User: The target is a response regulator receiver domain-containing protein from Bacillota: MKILYIEDELDKANQVKMAITNYLNDVDVCIKMSYTTGIIAIKKNCYDVILIDMSLPLYDVKYDSDEDNDFETFAGIDIMKEMDRIGNKTAVIVITAFDVLGKNDKQVNIKQLDKDIKNEFGNQYLGIVQYDSSSLEWHQILINYIKKVHDENITSR
The starting design is a 74-residue minibinder: SVKEMSEEEKREFLEEFKKEFLEKAEKSKDPEMVKYVNGIIASLSIQKVSEFESPEDKNIIIQHFIDKYKELKQ

Modelled complex:
């Protein structure tokens, strides 16, 4: 199984990769640390599942007239839109971190973010994983999403 | 990898990337696409292109932004 993980925080990327490789055998995790290299990877290679980071709230989205500095805010949504435009139907998991001080405020938005992504991208979107460096609960959630893809690939040949 | 190039080689790669990007935008015969591409070119740096695995990856990014512009303008 080949996994693409697009994440700009090195420590988080390494912990997520370790969680995957500790629970699953025969998995190759490719990390890309920018929007640009993520897009290149998607267009050059085939993956079984793609993990994408979201770092800021969806509801403050900037478009054409806004500063490029806000691009990182919704890079994951822009990647999913690009996949949809080119007909790339690879399964997507969104993985996002909480700020410890604002965790509950941003967590209220996670349920709405999950619903909005499901409405726009349908079955290609598997779900959202809330990363928390102080807990292990997100491990099983993430592994369960990945196992669904792994089981489907085995049965579909 | 572009990251492994000398500083002079990276500058030459960046200038070639900008030139090819602008040339593709100019072939569209859309002056607003040229303005859009000039904005992207102005933000390019040696640091950003050093993330590429190979020099040919510029072609993927050039085409990506051209296609994104065309969809946004519909």
């Amino acid at each position: 199984m080949k996994i693409l993980y697009i994440e700009d925080e090195l420590d988080k990327a390494n912990q997520v990769k370790m969680a995957i490789t500790n629970y699953l055998n025969d998995v190759d995790v490719c990390i890309k640390m920018s929007y640009t290299t993520g897009i290149i990877a998607i267009k050059k290679n085939c993956y079984d599942v793609i993990l994408i980071d979201m770092s800021l709230p969806l509801y403050d989205v900037k478009y054409d007239s806004d500063e490029d500095n806000d691009f990182e805010t919704f890079a994951g949504i822009d990647i999913m839109k690009e996949m949809d435009r080119i007909g790339n139907k690879t399964a997507v998991i969104v993985i996002t971190a909480f700020d410890v001080l604002g965790k509950n405020d941003k967590q209220v938005n996670i349920k709405q973010l999950d619903k909005d992504i499901k409405n726009e991208f349908g079955n290609q979107y598997l779900g959202i994983v809330q990363y928390d460096s102080s807990s292990l609960e997100w491990h099983q959630i993430l592994i369960n999403y990945i196992k669904k893809v792994h089981d489907e690939n085995i049965t579909s040949r | 990898s572009v990251k492994e190039m000398s500083e002079e080689e990276k500058r030459e790669f960046l200038e070639e990337f900008k030139k090819e990007f602008l040339e593709k935008a100019e072939k569209s015969k859309d002056p607003e696409m040229v303005k859009y591409v000039n904005g992207i070119i102005a933000s390019l740096s040696i640091q950003k292109v050093s993330e590429f695995e190979s020099p040919e990856d510029k072609n993927i990014i050039i085409q990506h932004f051209i296609d994104k512009y065309k969809e946004l303008k519909q």
Where does the binder sit, and what holds it there?

Expert: It covers a target patch of mixed character. K32, K43 and K44 are basic, D60, D78 and E82 are acidic, and I39, I40, T36, Y35 and Y59 lie among them, with R85 at one edge. The binder meets this with a loop and its fourth helix. In the loop, F52 rests on target T36 and I40, while E53 forms salt bridges with K32 and K44. Along the helix, D57 pairs with K44, I60 and I61 cover I40, H64 hydrogen-bonds to Y35 and K43, K68 pairs with D78, and D67 and E71 both pair with R85. All of this is computed: the structures are models, and each verdict on binding is a model's estimate of the interface, not a measurement.

User: The first candidate combines E51T and I61E. E51, on helix 3, only grazes target S34 and T37, while I61 sits against T36 and I40. Should this pair be avoided?

Expert: Yes, predicted binding drops sharply, and the current lead stays as it is. The model no longer places either new residue reliably on the target. Putting a charge where I61 met I40 is a likely cost, though E51T's share can't be separated.

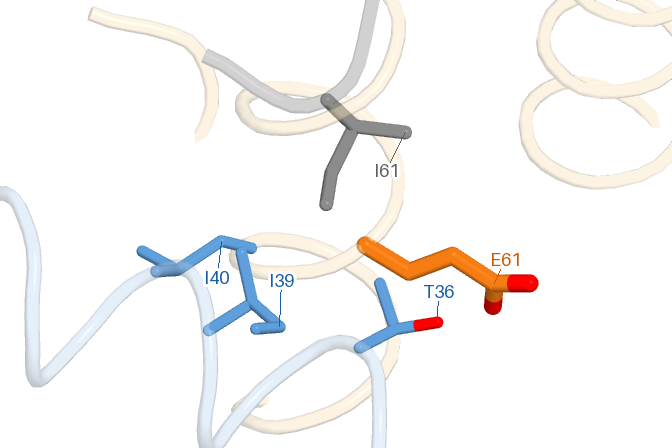
Close-up of I61E laid onto the earlier pose, near target T36, I39 and I40, with the old side chain in gray, the new one in orange and the target's residues in blue. Dashes in these pictures mark polar contacts in a single prediction; a bond that most other predictions lack is treated as absent in the text.

User: Next is E53Y, which replaces the loop acid that pairs with target K32 and K44. Would it be considered an affinity-maturing change?

Expert: No, it is predicted to erode affinity, so E53 stays. Y53 finds no lasting contact. E51 now leans on T37 and E56 pairs with K44, but that doesn't make up the loss. Tyrosine has no negative charge to offer the two lysines, which probably explains the result.

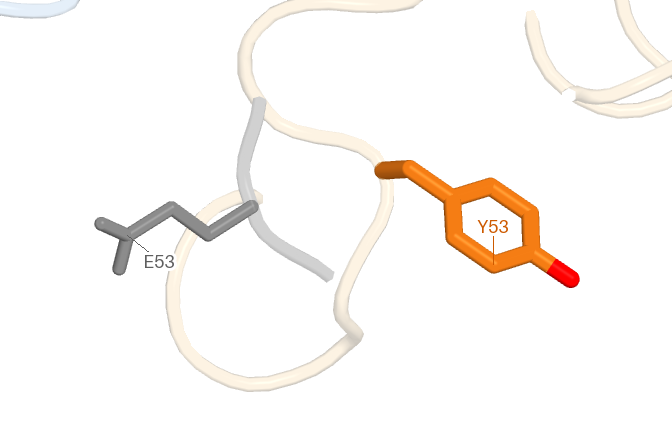
Close-up of E53Y, with the old binder laid onto the new pose and no target residue near enough to be drawn.

User: True or false: D57A with I60R would boost the binder's affinity for the target. D57 touches I40 and pairs with K44; I60 lies across I40, K43 and K44.

Expert: False; affinity is predicted to fall a long way, and the current lead is unchanged. The model loses confidence in how both residues meet the target. Together the replacements remove a negative charge and add a positive one beside two lysines, so repulsion is a plausible cause, but the two effects can't be told apart.

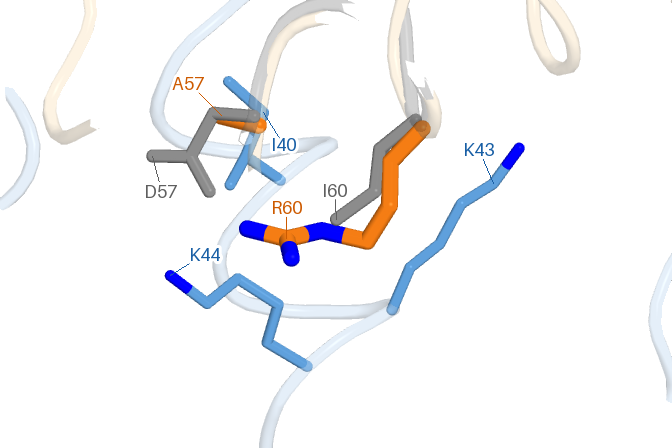
Close-up of D57A and I60R laid onto the earlier pose, near target I40, K43 and K44.

User: K68 pairs with target D78. Is the K68R candidate expected to keep, gain or lose binding?

Expert: It is likely to keep it: the prediction is about level, and K68 remains in the current lead. R68 pairs with D60 as well as D78. Both side chains are positive, which fits the small difference, although the extra salt bridge brings no predicted benefit here.

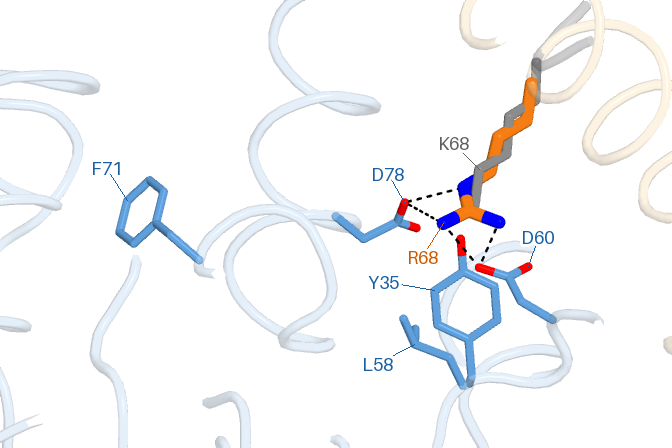
Close-up of K68R, near target Y35, L58, D60, F71 and D78.

User: How's binding affected by G39E together with E71A? G39, on helix 2, has no lasting contact with the target, and E71 forms a salt bridge with R85.

Expert: Positively, according to the prediction, so both replacements are carried forward. E39 still touches nothing on the target, and A71 only brushes R85. Elsewhere, K68 gains a hydrogen bond to Y59, while H64 no longer rests on Y35. The contacts don't show why losing a salt bridge should help, and the credit can't be divided. D67 does still pair with R85.

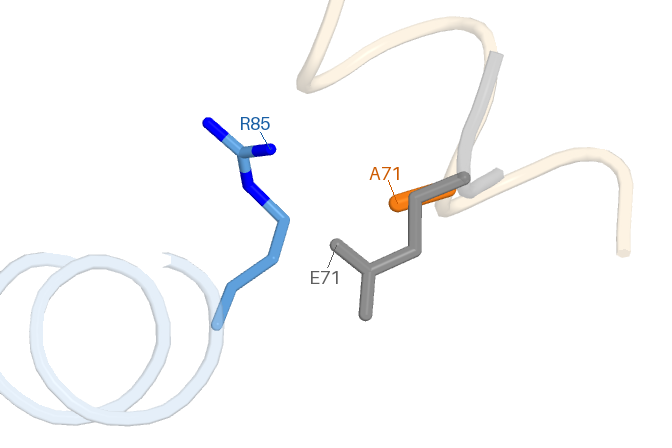
Close-up of E71A, near target R85.

User: Now E51Y with F65V. E51 just reaches T37, while F65, on helix 4, rests on target Y35 and Y59. Should this candidate be avoided?

Expert: Yes, predicted binding drops, and neither replacement is kept. Y51 does settle against S34, T36 and T37, but V65 makes no lasting contact. F52 also leaves T36, and E53 loses its pairing with K44. Valine is smaller than phenylalanine and not aromatic, so the lost contact with the two tyrosines may matter, though E51Y could contribute too.

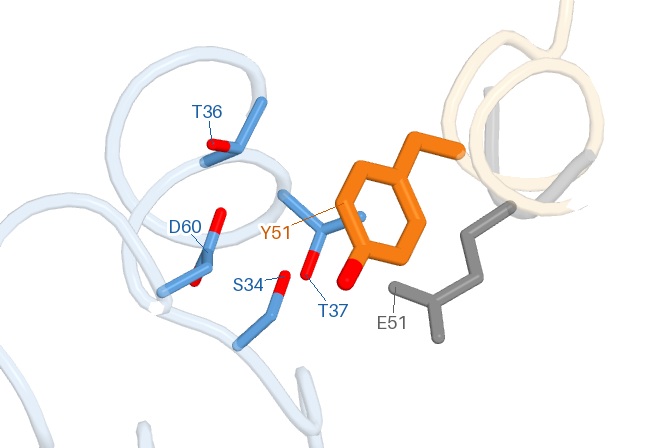
Close-up of E51Y, near target S34, T36, T37 and D60.

User: Would F52Y plus E53M be an affinity-maturing change? F52 sits on T36 and I40, and E53 holds K32 and K44.

Expert: No, it is expected to erode affinity, and the current lead stands. Y52 hydrogen-bonds to T36 and keeps I40, but M53 only skims I40. The whole binder also shifts, costing H64 its hydrogen bond to K43 and K68 its bond to Y59. Methionine is uncharged and can't pair with the lysines, a likely part of the cause.

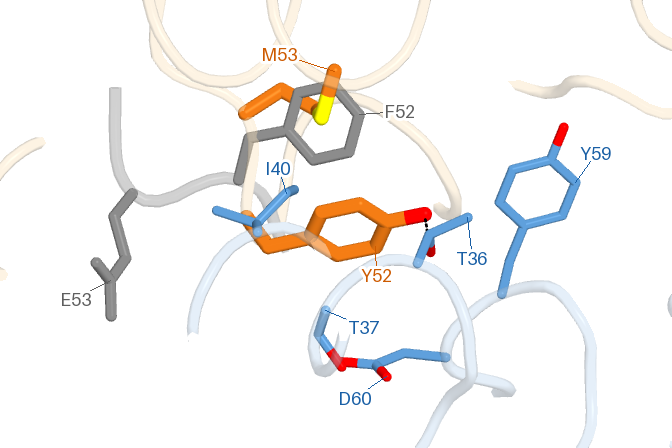
Close-up of F52Y and E53M, with the old binder laid onto the new pose, near target T36, T37, I40, Y59 and D60.

User: True or false: K48L with I60L would boost affinity. K48, on helix 3, rests on D60 and hydrogen-bonds to its backbone; I60 covers I40, K43 and K44.

Expert: False; affinity is predicted to go down, so both original residues stay. L48 moves to T36, L60 keeps only K44, and H64 loses its hydrogen bond to K43. Leucine can't make the polar contact that K48 made, which may contribute, but the effects of the two replacements remain tangled.

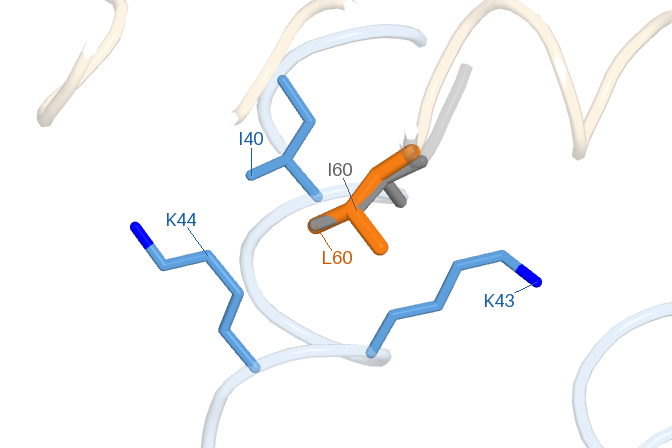
Close-up of I60L, near target I40, K43 and K44.

User: K68R comes up again, now in a lead that carries G39E and E71A. Here K68 pairs with D78 and also touches and hydrogen-bonds to Y59. Would the candidate keep, gain or lose binding?

Expert: It is likely to gain binding, by the prediction, and R68 joins the current lead. R68 pairs with both D60 and D78 and lies against D78, while H64 regains Y35. A positive side chain suits two acids, but that was equally true in the original background, where the swap was level. The contacts don't settle why the background matters.

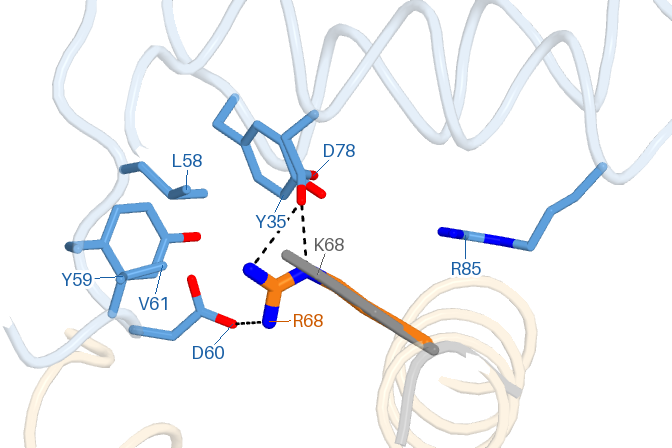
Close-up of K68R, near target Y35, L58, Y59, D60, V61, D78 and R85.

User: How's binding affected by K48E with A71V? K48 now lies against Y59, and A71 only brushes R85.

Expert: Positively, the model predicts, and both replacements enter the current lead. E48 contacts S34 and T36 and hydrogen-bonds to T36. V71 touches R85 as lightly as alanine did. F65 gains T36 while F52 gives it up. The new polar contact at T36 may help, but this candidate alone can't assign the credit.

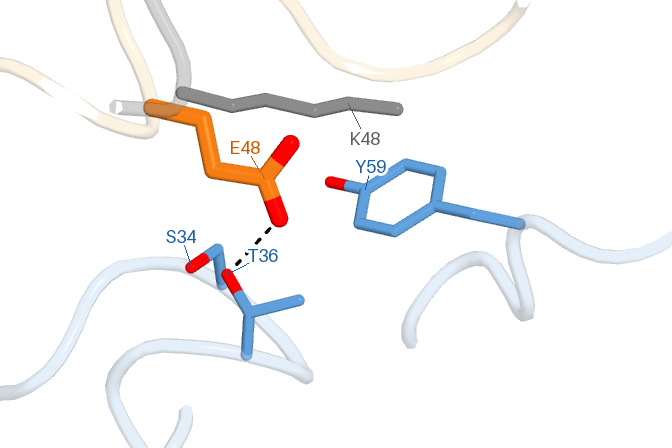
Close-up of K48E, near target S34, T36 and Y59.

User: Should E53K be avoided? E53 still pairs with target K32 and K44.

Expert: Yes, predicted binding falls steeply, and E53 stays. K53 holds no lasting contact, the binder settles in a different pose, and F52 leaves T37. Placing a positive charge near two lysines probably replaces attraction with repulsion.

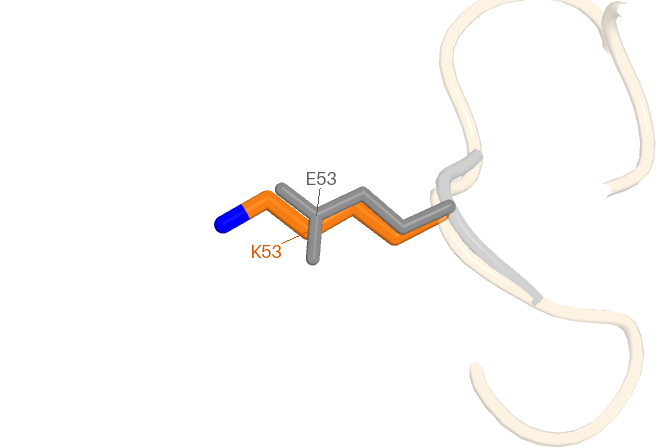
Close-up of E53K, with the old binder laid onto the new pose and no target residue near enough to be drawn.

User: Would D67R plus R68V mature affinity? D67 pairs with R85, and R68 pairs with D60 and D78.

Expert: No, it is predicted to erode affinity badly, and the current lead holds. R67 now faces R85 with the same charge, and V68 just grazes E82. Y36 gains V61 and F52 gains T36, but F65 loses T36. The likely reason is that charge pairing is lost at both positions, though their shares are unknown.

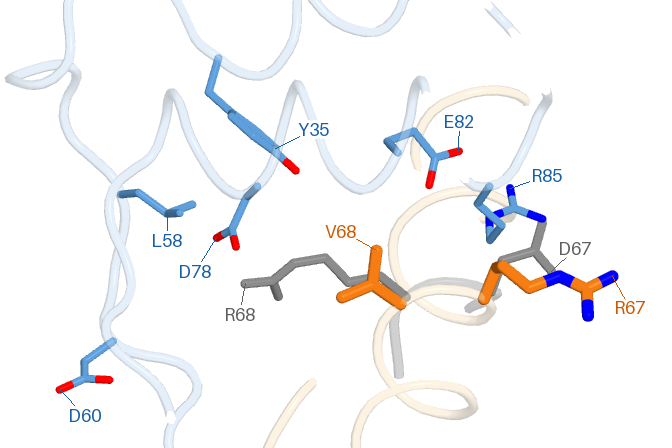
Close-up of D67R and R68V, near target Y35, L58, D60, D78, E82 and R85.

User: True or false: I40W with E48H would boost affinity. The binder's I40, on helix 2, lightly touches target Y59; E48 contacts S34 and T36, with a hydrogen bond to T36.

Expert: False; affinity is predicted to go down by a wide margin, so neither is kept. W40 lies against Y59, but H48 only skims S34, T37 and Y59. Y36 reaches D60, and E51 contacts M33 and hydrogen-bonds to its backbone, while F65 loses T36. Losing E48's polar contact may hurt, but I40W clouds the reading.

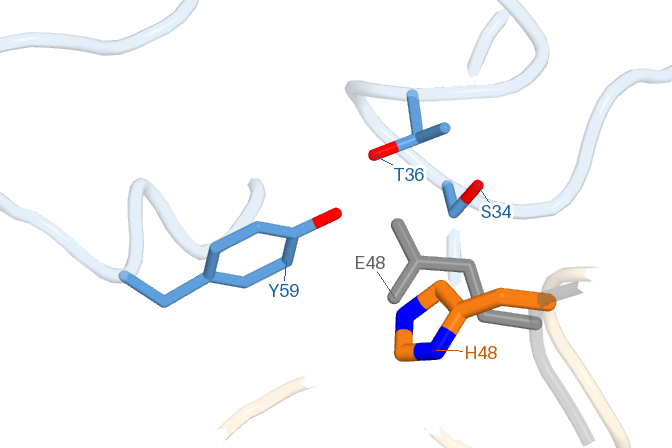
Close-up of E48H, near target S34, T36 and Y59.

User: S43T and F65W come next. S43 rests on Y59, and F65 on Y35 and T36. Is binding likely to be kept, gained or lost?

Expert: Likely lost, by the prediction, and the current lead is unchanged. T43 touches Y59 only lightly. W65 contacts Y35, Y59 and D60 but not T36, which F52 now reaches instead. These contacts don't explain the decline, and the two replacements can't be separated.

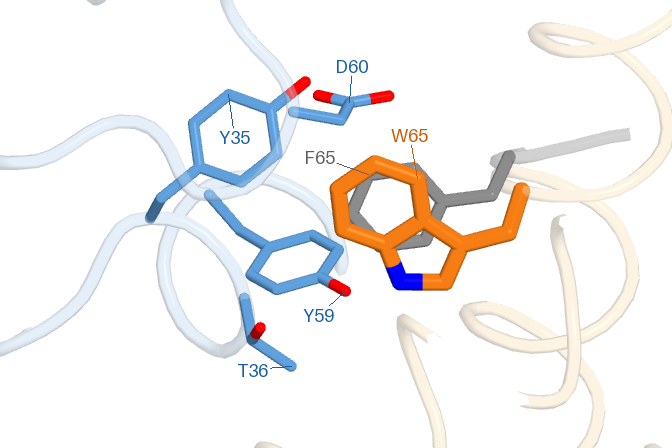
Close-up of F65W, near target Y35, T36, Y59 and D60.

User: How's binding affected by E39Y with F52Y? E39 has no lasting target contact, and F52 rests on T37 and I40.

Expert: It isn't, really: the prediction is about level, so the current lead keeps E39 and F52. Y39 reaches target Y63, as do the binder's Y36 and Y69. Y52 touches T36, T37 and I40 and hydrogen-bonds to T36, and E48's side chain bonds to T36's backbone. R68 rests less closely on D78. Tyrosine keeps the aromatic ring at 52, which may be why it is tolerated here.

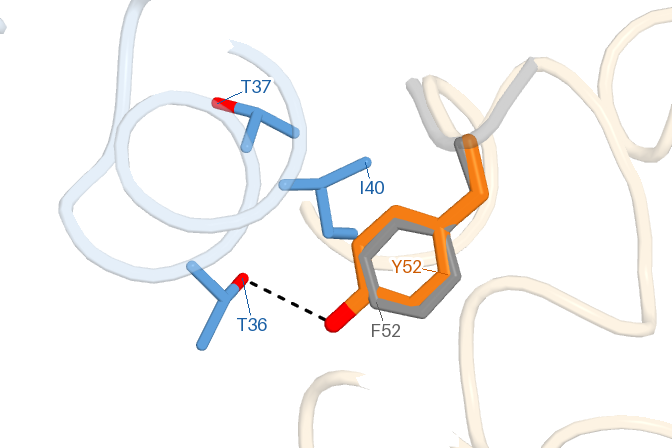
Close-up of F52Y, near target T36, T37 and I40.

User: Should R68Y be avoided? R68 pairs with D60 and D78.

Expert: Yes, predicted binding drops heavily, and R68 stays. Y68 keeps only a hydrogen bond to D78, and F65 loses T36. Tyrosine carries no positive charge to balance the two acids, the probable reason.

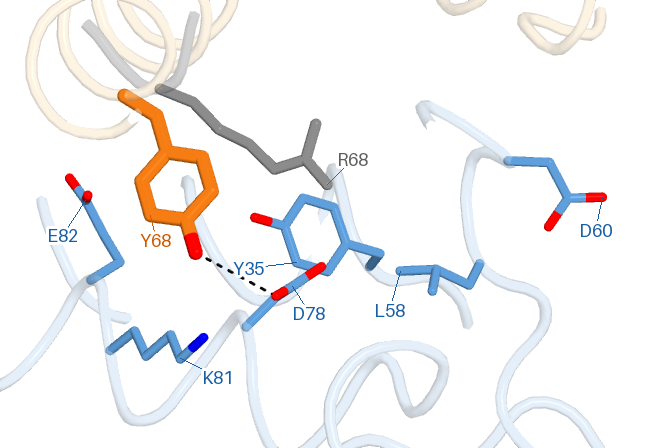
Close-up of R68Y, near target Y35, L58, D60, D78, K81 and E82.

User: Would E48H by itself be an affinity-maturing change? E48 touches S34 and T36 and hydrogen-bonds to T36.

Expert: No, it is predicted to erode affinity, so E48 stays. H48 only grazes S34, T36 and T37, and F65 loses T36. E51 gains contact with K32, a hydrogen bond to it from its own backbone, and a side-chain bond to M33's backbone, yet the prediction still falls. The lost polar contact with T36 is a reasonable suspect.

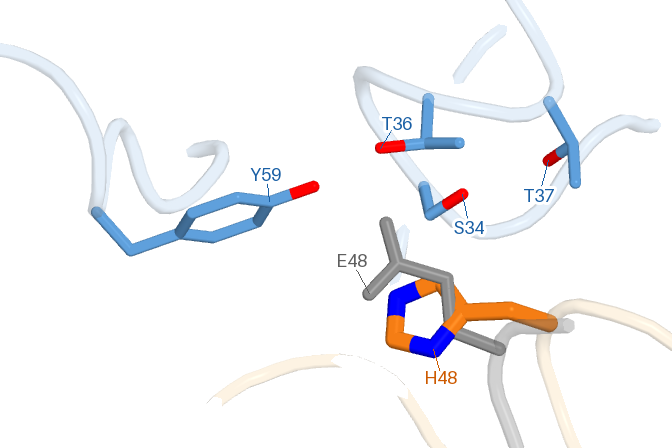
Close-up of E48H, near target S34, T36, T37 and Y59.

User: True or false: I40F with H64D would boost affinity. The binder's I40 grazes Y59; H64 touches Y35, I39 and E82 and hydrogen-bonds to Y35, K43 and E82.

Expert: False; affinity is predicted to go down substantially, and neither is adopted. F40 brushes T36 and Y59. D64 pairs with K43, bonds to Y35 and still touches I39, but it sits near E82 with the same charge. The binder shifts: E53 loses K32 and F65 loses Y35 and T36, while F52 gains T36 and R68 bonds to Y35. Repulsion from E82 may contribute, though I40F could as well.

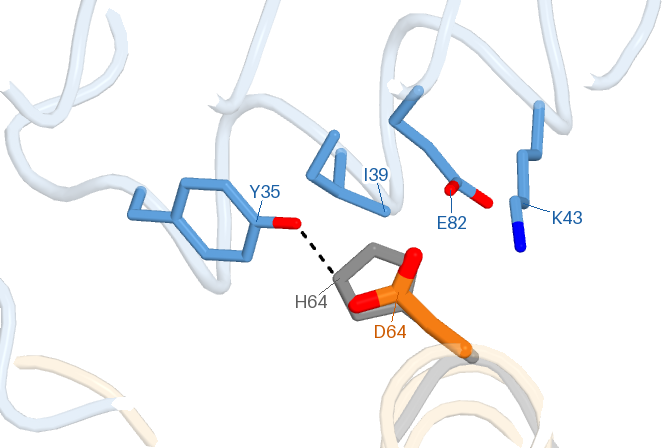
Close-up of H64D, near target Y35, I39, K43 and E82.

User: E48D keeps the negative charge at 48, where E48 contacts S34 and T36. Is it expected to keep, gain or lose binding?

Expert: It is likely to lose binding, by the prediction, and E48 remains. D48 contacts and hydrogen-bonds to Y59 instead, and F65 loses T36. Aspartate is shorter, so it may not serve T36 as glutamate does.

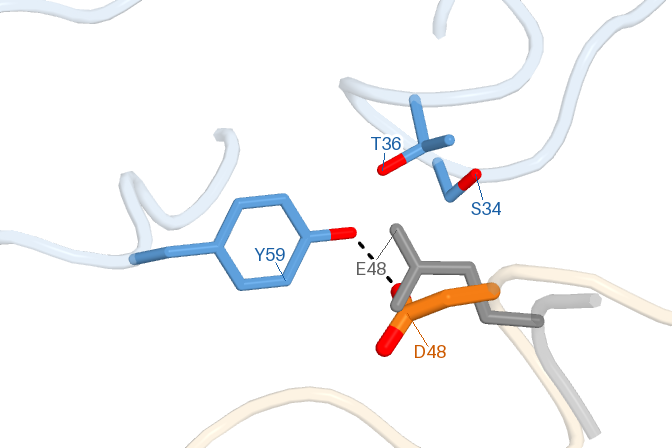
Close-up of E48D, near target S34, T36 and Y59.

User: Which design comes out best, and what does this target want from a binder?

Expert: The best is the lead carrying G39E, K48E, K68R and, at position 71, valine in place of the original glutamate. It is predicted to bind far better than the start: SVKEMSEEEKREFLEEFKKEFLEKAEKSKDPEMVKYVNEIIASLSIQEVSEFESPEDKNIIIQHFIDRYKVLKQ

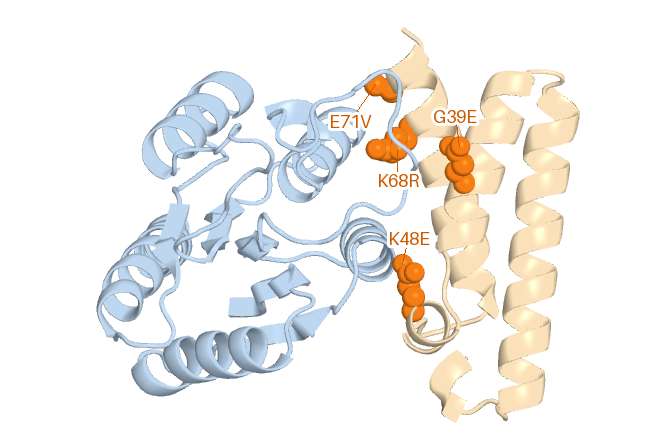
The whole complex, with the target in pale blue, the binder in pale orange and the side chains that differ from the start shown as orange spheres.

Whether it really binds is unknown, but the predictions favor matching charge to each part of the site. Position 53 needs an acid facing target K32 and K44: tyrosine and lysine each lose alone, lysine more heavily, and methionine loses alongside F52Y. Position 68 needs a positive side chain for D60 and D78. Arginine is level or better than lysine depending on background, while tyrosine alone is much worse.

At 48, glutamate is favored over histidine or aspartate, each tested alone, and its contact with T36 is the likely reason. D67 is best left acidic opposite R85, though its only test also changed R68. Position 71 seems not to need its original acid, but its changes always came with others.

Along the middle of helix 4, the predictions favor keeping I60 and I61 greasy over I40, D57 acidic beside K44, H64 among Y35, K43 and E82, and F65 aromatic near Y35. This advice is softer, because every test there was paired. An aromatic residue suits 52, where tyrosine is tolerated in one pairing. Above all, avoid positive charge near the lysines, negative charge near E82, and neutral side chains where a salt bridge holds D60 and D78.